Mutations in a minibinder against a Novosphingobium TPM domain-containing protein

The binder covers a surface of the TPM domain-containing protein from an unclassified Novosphingobium where a β-strand lies between flanking helices, mixing charged side chains with hydrophobic patches. The 63-residue minibinder meets it with its first helix, a long loop and a short strand. Structures and outcomes alike are computed, and none comes from an experiment.

Target sequence: MKFRGFAGLLLGASLLMTLGCKGDADATGAPFAASTEQPSGAPLTLQGRVNDAAGALTSDAEERLTRLSEALERTTGHQLVVVTTPSLGEKTISDYTRELGNRWGIGRKGVNDGIIVLVAPRERGARIEIGKGMTEQLPDTVCSEIMEQEMVPHFRRGDYDGGLEAGVSALIARLH

Starting binder: MSYEDLTREERKERIRKIVEREKESAKRAEKEGSKWSHGPPLQVLFDPIPLEILKEVLEELRR

Co-folded model of the target and the binder:
Amino acid sequence: MKFRGFAGLLLGASLLMTLGCKGDADATGAPFAASTEQPSGAPLTLQGRVNDAAGALTSDAEERLTRLSEALERTTGHQLVVVTTPSLGEKTISDYTRELGNRWGIGRKGVNDGIIVLVAPRERGARIEIGKGMTEQLPDTVCSEIMEQEMVPHFRRGDYDGGLEAGVSALIARLH
Amino acid sequence: MSYEDLTREERKERIRKIVEREKESAKRAEKEGSKWSHGPPLQVLFDPIPLEILKEVLEELRR
């Protein structure tokens, strides 16, 4: 599986759904409450090609972005993920995005062809982070132009679906 | 304090701090041999920033 951690995380989530059996000693029927809050800045868990932790995307946009990422990987081998985060915490957007990419293992080992498109609505910022194997195809100036011209106009009006779809489509166009 | 309540110089200083922190982040990533690109410390902000202020900051940091 190209997203090895993704498949493992899904299986782990399914295992958690069976935890109700552990609580069977108490027949009150009340579900065991999950932890009620996550600390601000808690590490995001990889959910798939689109990780809408900020709740900024419609399910239709998540599906379309997933299809775009899947098609890119099928035709080029490159791994592109989309992230919305509720908070950067105390980190710069660059540190936050690189740490995610490293923790999630985005991109093929030795090829370094990962692409992360991240939006932080609370901090009102966005970043396209690319692996070193991509710099000739996606120079930083091109990534900046895509963000400024294709994405930010949508984000300014709260249209995260449109901005991310336009930005990802523009990146993919540069990679064919 | 909201960005709209800031004077021009306060806006410029806030932008400078963001750019400087991003430059430091890029230097650390380069030193540590990151697999990620370390190009100019670029991010985009949603709120409009006068292009003149951004250009001034970038020119001053290039010196």
């Amino acid at each position: 599986m190209k997203f090895r951690g993704f498949a493992g995380l899904l299986l782990g989530a399914s295992l958690l759904m069976t935890l109700g059996c552990k609580g069977d000693a108490d027949a009150t029927g009340a579900p065991f409450a999950a932890s009620t809050e996550q600390p601000s800045g808690a590490p995001l868990t990889l959910q798939g090609r689109v990780n809408d932790a900020a709740g900024a995307l419609t399910s239709d946009a998540e599906e379309r972005l997933t299809r775009l990422s899947e098609a890119l990987e099928r035709t080029t081998g490159h791994q592109l993920v989309v992230v919305t985060t509720p908070s950067l915490g105390e980190k710069t957007i660059s540190d936050y995005t690189r740490e995610l990419g490293n923790r999630w293992g985005i991109g093929r080992k030795g090829v370094n062809d990962g692409i992360i498109v991240l939006v932080a609505p609370r901090e009102r910022g966005a970043r396209i982070e690319i692996g070193k194997g991509m710099t000739e195809q996606l120079p930083d100036t091109v990534c900046s132009e895509i963000m400024e011209q294709e994405m930010v106009p949508h984000f300014r009006r709260g249209d995260y679906d449109g901005g991310l779809e336009a930005g990802v489509s523009a990146l993919i166009a540069r990679l064919h | 304090m909201s960005y709209e309540d800031l004077t021009r110089e306060e806006r410029k200083e806030r932008i400078r701090k963001i750019v400087e922190r991003e430059k430091e982040s890029a230097k650390r990533a380069e030193k540590e041999g990151s697999k990620w690109s370390h190009g100019p410390p670029l991010q985009v902000l949603f709120d409009p920033i006068p292009l003149e202020i951004l250009k001034e900051v970038l020119e001053e940091l290039r010196r």

The first variant carries the binder mutations K23->L, G39->S and Q43->M. K23, in the first helix, has no lasting target contact, the backbone of loop residue G39 hydrogen bonds to target D140, and strand residue Q43 grazes target A126. The calculation favors the variant, which becomes the best design so far. M43 rests against target I93 and binder L42 gains contact with target D140, while S39 only brushes D140 and L23 stays unengaged. Methionine suits a nonpolar neighbor such as isoleucine, but the gain cannot be assigned to any one mutation.

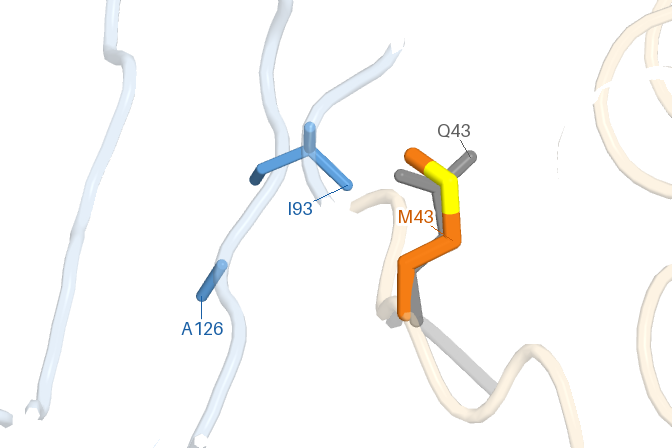
Binder Q43->M beside target I93 and A126, with the old side chain gray, the new one orange and target residues blue. Here and below, any dashes link polar atoms that lie close in one sampled model; the description keeps to bonds found in a majority of the models.

R28->K changes a first-helix arginine that forms a salt bridge with target D95. Predicted binding is about the same, and R28 stays. The lysine keeps the positive charge but makes no persistent contact, suggesting that this salt bridge contributes little.

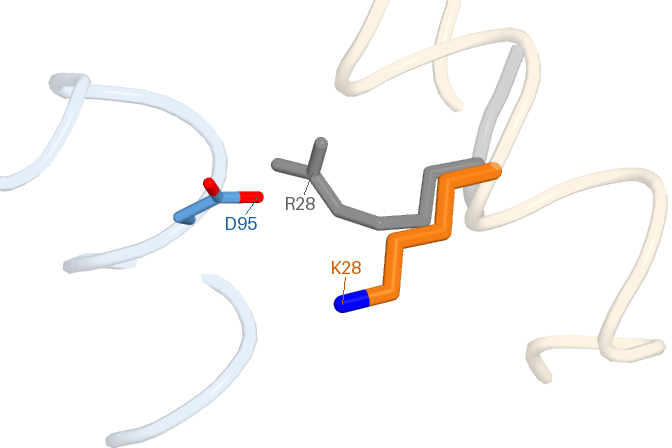
Binder R28->K beside target D95.

The next variant combines K27->E in the first helix with H38->A and P41->E in the loop. Of the old residues, only H38 reaches the target, lightly touching R98, R127 and E129. The combination is predicted to boost binding and is carried forward. A38 lies against target R98, and the backbones of binder A38, S39 and E41 hydrogen bond to target E129, R127 and S144, respectively. A smaller side chain and the removal of a proline may together let the loop settle closer, outweighing the proximity of E41 to the similarly charged target D140.

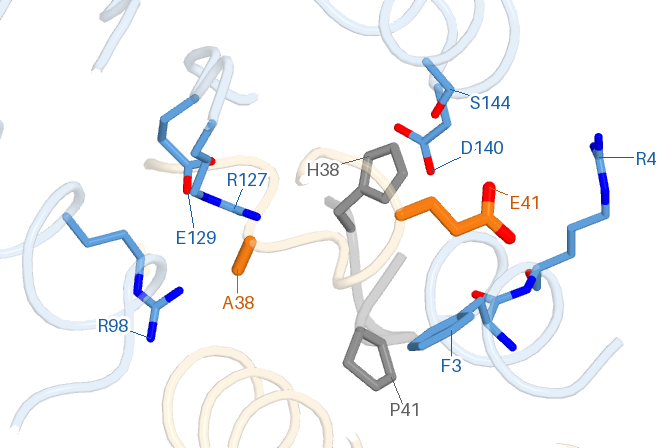
Binder H38->A and P41->E, with the old binder overlaid on the new pose, near target R98, R127, E129, D140 and S144.

E30->V replaces a first-helix glutamate that has no stable partner on the target. The calculation is indifferent, and the mutation is not kept. Valine finds no partner either, and binder D47 loses its packing against target R124 at no evident cost.

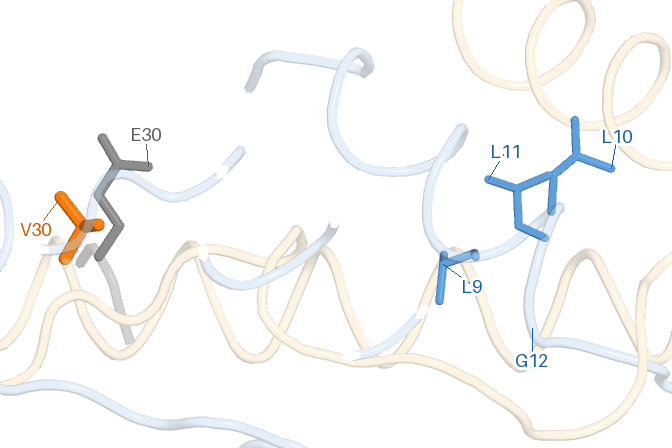
Binder E30->V with target L9, L10, L11 and G12.

A38->P alters the loop alanine that touches target R98 and bonds through its backbone to target E129. The variant is strongly disfavored by the calculation and is dropped. It cannot be placed reliably on the target, so its contacts are unknown. Proline lacks an amide hydrogen and restricts backbone angles, which probably prevents the loop from taking its bound shape.

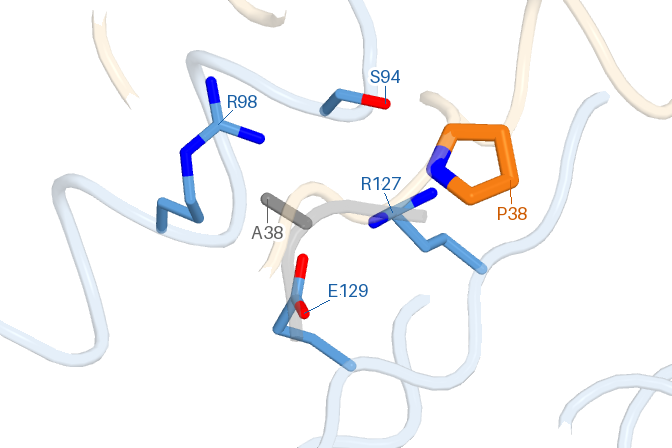
Binder A38->P, overlaid on the earlier design's pose, with target S94, R98, R127 and E129.

L61->E puts a charge near the end of the second helix, where the leucine makes no sustained target contact. The prediction hardly moves, and L61 is retained. The glutamate also stays off the target. Elsewhere, binder S37 gains a backbone hydrogen bond to target R127, and binder D47 again loses its packing against target R124.

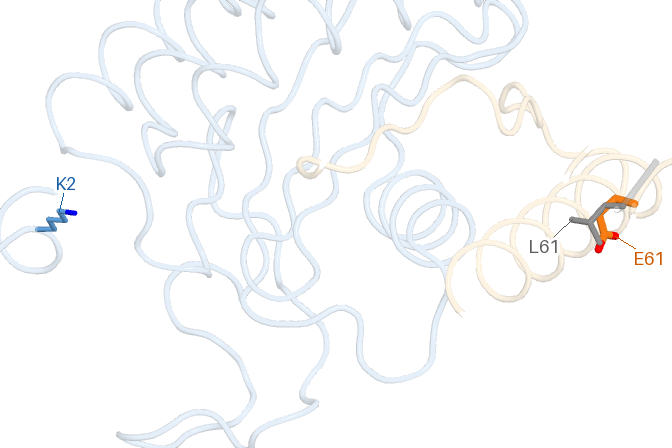
Binder L61->E with target K2.

W36->Q removes a loop tryptophan that nestles among target R98, G101, I106, G114, I116, E129, I130 and G131 and hydrogen bonds to N102. Predicted binding is nevertheless essentially unchanged, and W36 stays. The glutamine touches and hydrogen bonds to target E129, and the binder shifts, forming a salt bridge from its E30 to target K132 while bringing its R28 near the like charge of target R98. The rearrangement may compensate for the missing ring, so extensive packing does not prove a residue indispensable.

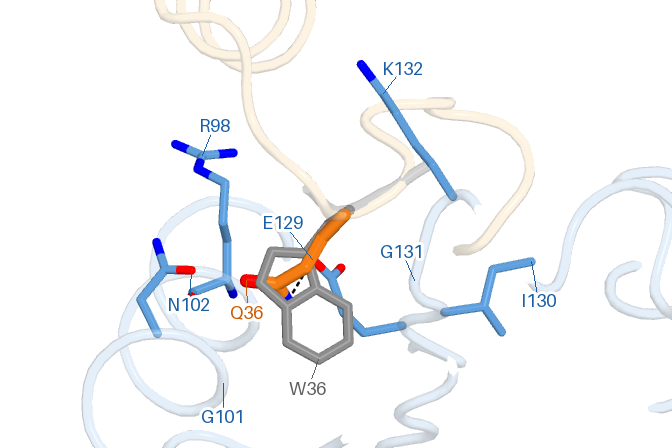
Binder W36->Q among target R98, G101, N102 and E129 through K132.

A38->Y places a large aromatic residue where alanine contacts target R98 and E129. The calculation neither favors nor disfavors it, and alanine remains. The binder repositions, with the tyrosine lying against target K132. Since bulk can be accommodated, the penalty for proline here more likely reflects its backbone than its size.

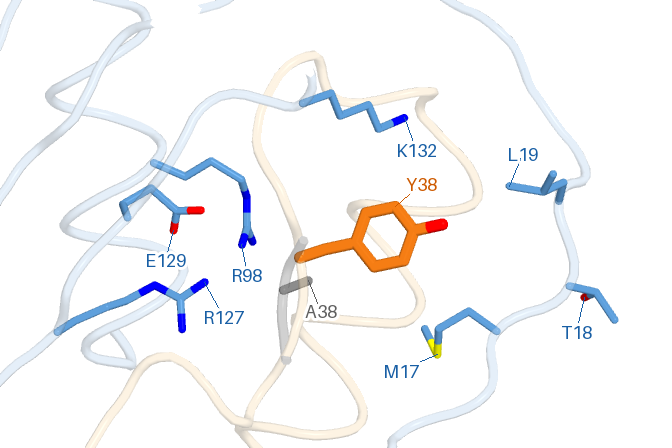
Binder A38->Y near target R98, R127, E129 and K132.

P50->N replaces a second-helix proline that has no lasting contact with the target. It is predicted to boost binding greatly, and this variant becomes the best design so far. N50 does not engage the target either, so its own contacts do not explain the gain. Elsewhere, binder K35 meets target N112, binder K55 meets target E148, and the backbone of binder L42 bonds to target R127. Binder F46 gives up contact with target V119 and a backbone bond to R156, and binder D47 no longer leans on target R124. Removing the proline may relax the helix and let neighboring segments seat better.

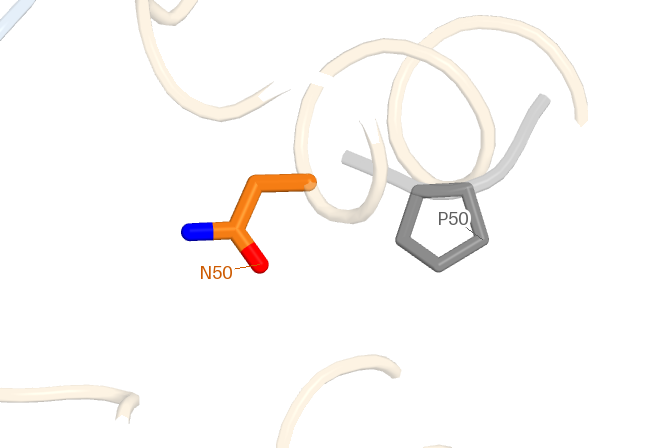
Binder P50->N, with the old binder overlaid on the new pose and no target residue close enough to draw.

N50->D converts that noncontacting asparagine to its acidic counterpart. The outcome is about the same, and N50 is kept. Aspartate likewise makes no regular contact, consistent with the earlier gain arising from the loss of proline more than from anything unique to asparagine.

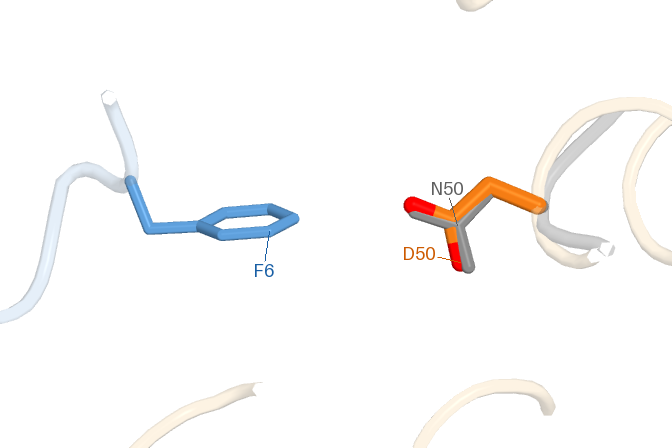
Binder N50->D with target F6.

F46->K changes the residue just beyond the binder's strand, which pairs its backbone with target R124 and sits against R124, G125, F155 and Y160. The mutation is predicted to diminish binding sharply and is discarded. Lysine preserves the backbone bond and still touches R124 and F155, but loses G125 and Y160, while binder A38 loses its bond to target E129. A flexible, charged chain is probably a poor substitute for a ring in this aromatic patch, especially beside an arginine.

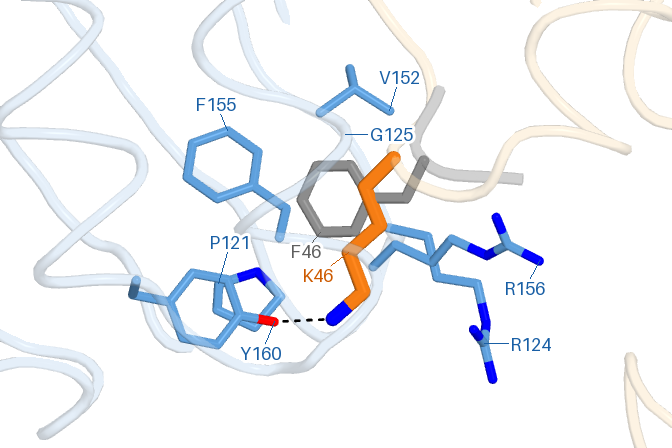
Binder F46->K near target R124, G125, F155, R156 and Y160.

S39->N, E41->Y and L42->K arrive together in the loop. S39 hydrogen bonds to target R127 and D140, and the E41 backbone to target S144. L42 bonds through its backbone to target R127 and I128 and touches D140 and C143. The calculation finds little difference, and the set is not adopted. N39 preserves the serine's bonds, Y41 lies against D140, and K42 keeps the I128 pairing while forming a salt bridge with D140 near the positive R127. Attraction and repulsion may cancel. The bond from binder A38 to target E129 also disappears, so it seems dispensable.

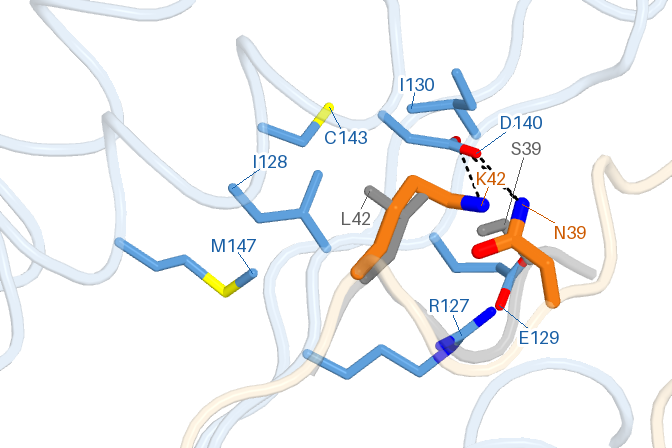
Binder L42->K and S39->N near target R127, I128, I130, D140 and C143.

V44->W enlarges a strand valine that pairs its backbone with target A126 and fits against A126, M147 and V152. The calculation heavily disfavors the change, and valine stays. The backbone pairing survives, but tryptophan lies against target S144, M147 and E148, and binder K55 loses its packing with E148. The ring appears too large for the valine's hydrophobic niche and may crowd the binder's second helix.

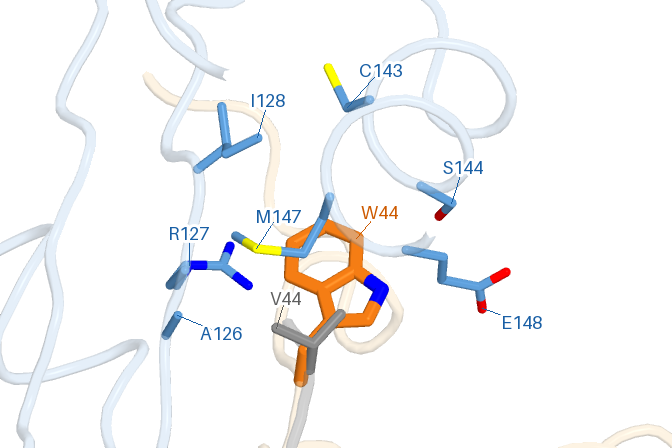
Binder V44->W near target A126, S144, M147 and E148.

Another variant combines E22->R, S34->Q and L51->M. In the first helix, E22 touches target T92 and hydrogen bonds to S94 and the I93 backbone. The backbone of loop residue S34 bonds to target K132, and L51 in the second helix touches target E148. Predicted binding falls steeply, and none of the mutations is kept. Q34 and M51 retain their predecessors' contacts, whereas R22 trades its hydrogen bonds for a salt bridge with target E129, close to the positive R98 and R127. Binder A38 loses its bond to target E129, and binder K55 its packing with target E148. The charge reversal is the likeliest cause, although it is not tested alone.

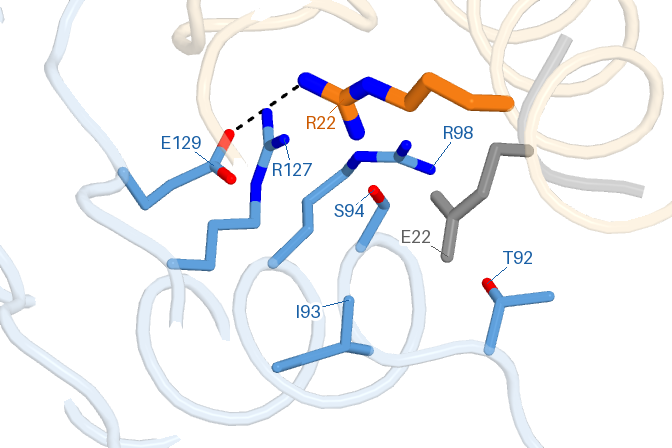
Binder E22->R among target T92, I93, S94, R98, R127 and E129.

M43->Q restores the original strand residue where methionine rests against target I93. The computed effect is negligible, and M43 remains. Glutamine now reaches I93 too, suggesting that this contact does not require methionine in the present design.

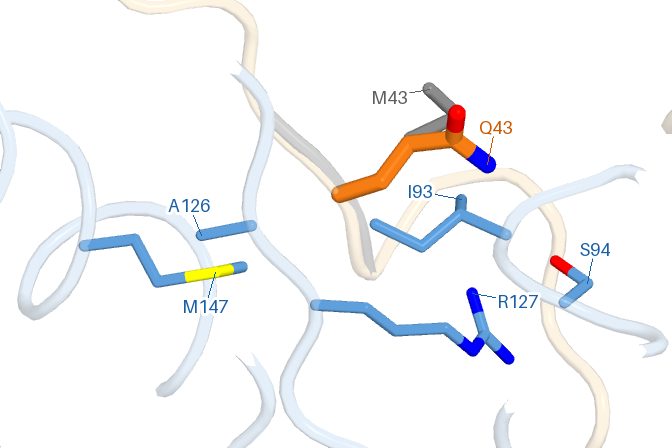
Binder M43->Q with target I93, S94, A126, R127 and M147.

E41->Y, V44->D and F46->L are made together. The E41 backbone bonds to target S144, V44 fits against target A126, M147 and V152, and F46 occupies the patch around target F155 and Y160. The variant is strongly disfavored by the calculation and is set aside. The binder shifts, losing the backbone pairing at its positions 42, 44 and 46. Y41 touches target D140 and S144, D44 only grazes target R124, and L46 reaches target R124 and F155 but not Y160. A carboxylate in the hydrophobic niche and the missing aromatic ring plausibly unseat the strand, though their effects cannot be separated.

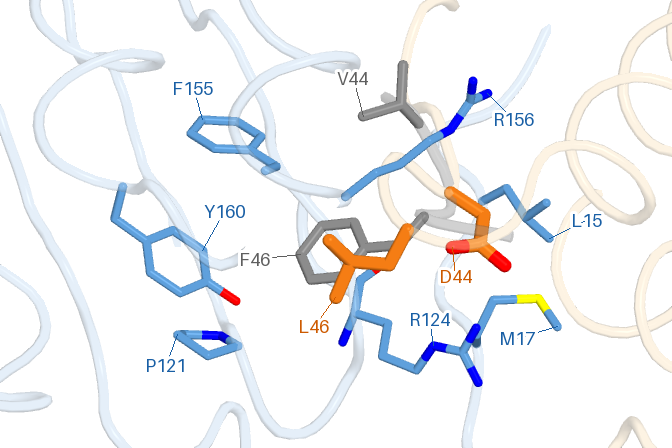
Binder F46->L and V44->D, with the old binder overlaid on the new pose, near target P121, R124, F155, R156 and Y160.

The best design overall carries K23->L, K27->E, H38->A, G39->S, P41->E, Q43->M and P50->N. The calculation favors it over the start by a wide margin, and its interface is predicted with confidence.

Final binder: MSYEDLTREERKERIRKIVERELESAERAEKEGSKWSASPELMVLFDPINLEILKEVLEELRR

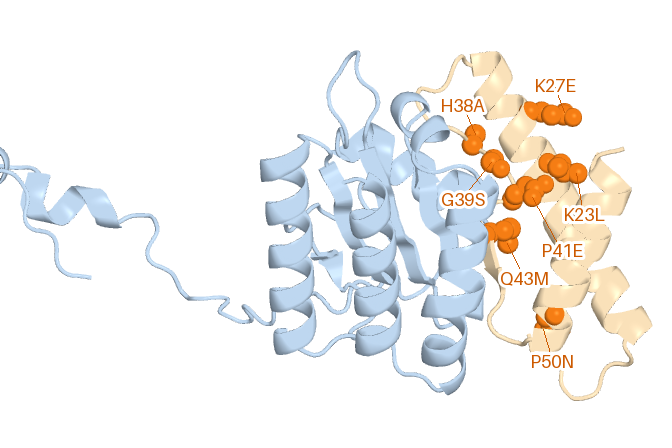
The final complex, with the target pale blue, the binder pale orange and side chains that differ from the start as orange spheres.

The predictions favor a binder whose backbone follows target R124 through K132, pairing with it at binder positions 35, 37, 42, 44 and 46. The clearest side-chain preferences are a compact hydrophobic residue at 44, against target A126, M147 and V152, and an aromatic ring at 46, against target F155 and Y160. Less direct evidence supports glutamate at 22, beside target I93 and S94. Binder positions 28, 30, 36, 39, 41, 42, 43 and 61 each tolerate a substitution, as does 38 with tyrosine. The predictions argue against proline at 38 or 50, lysine at 46 and great bulk at 44, and probably also against a negative charge at 44 or a positive one at 22.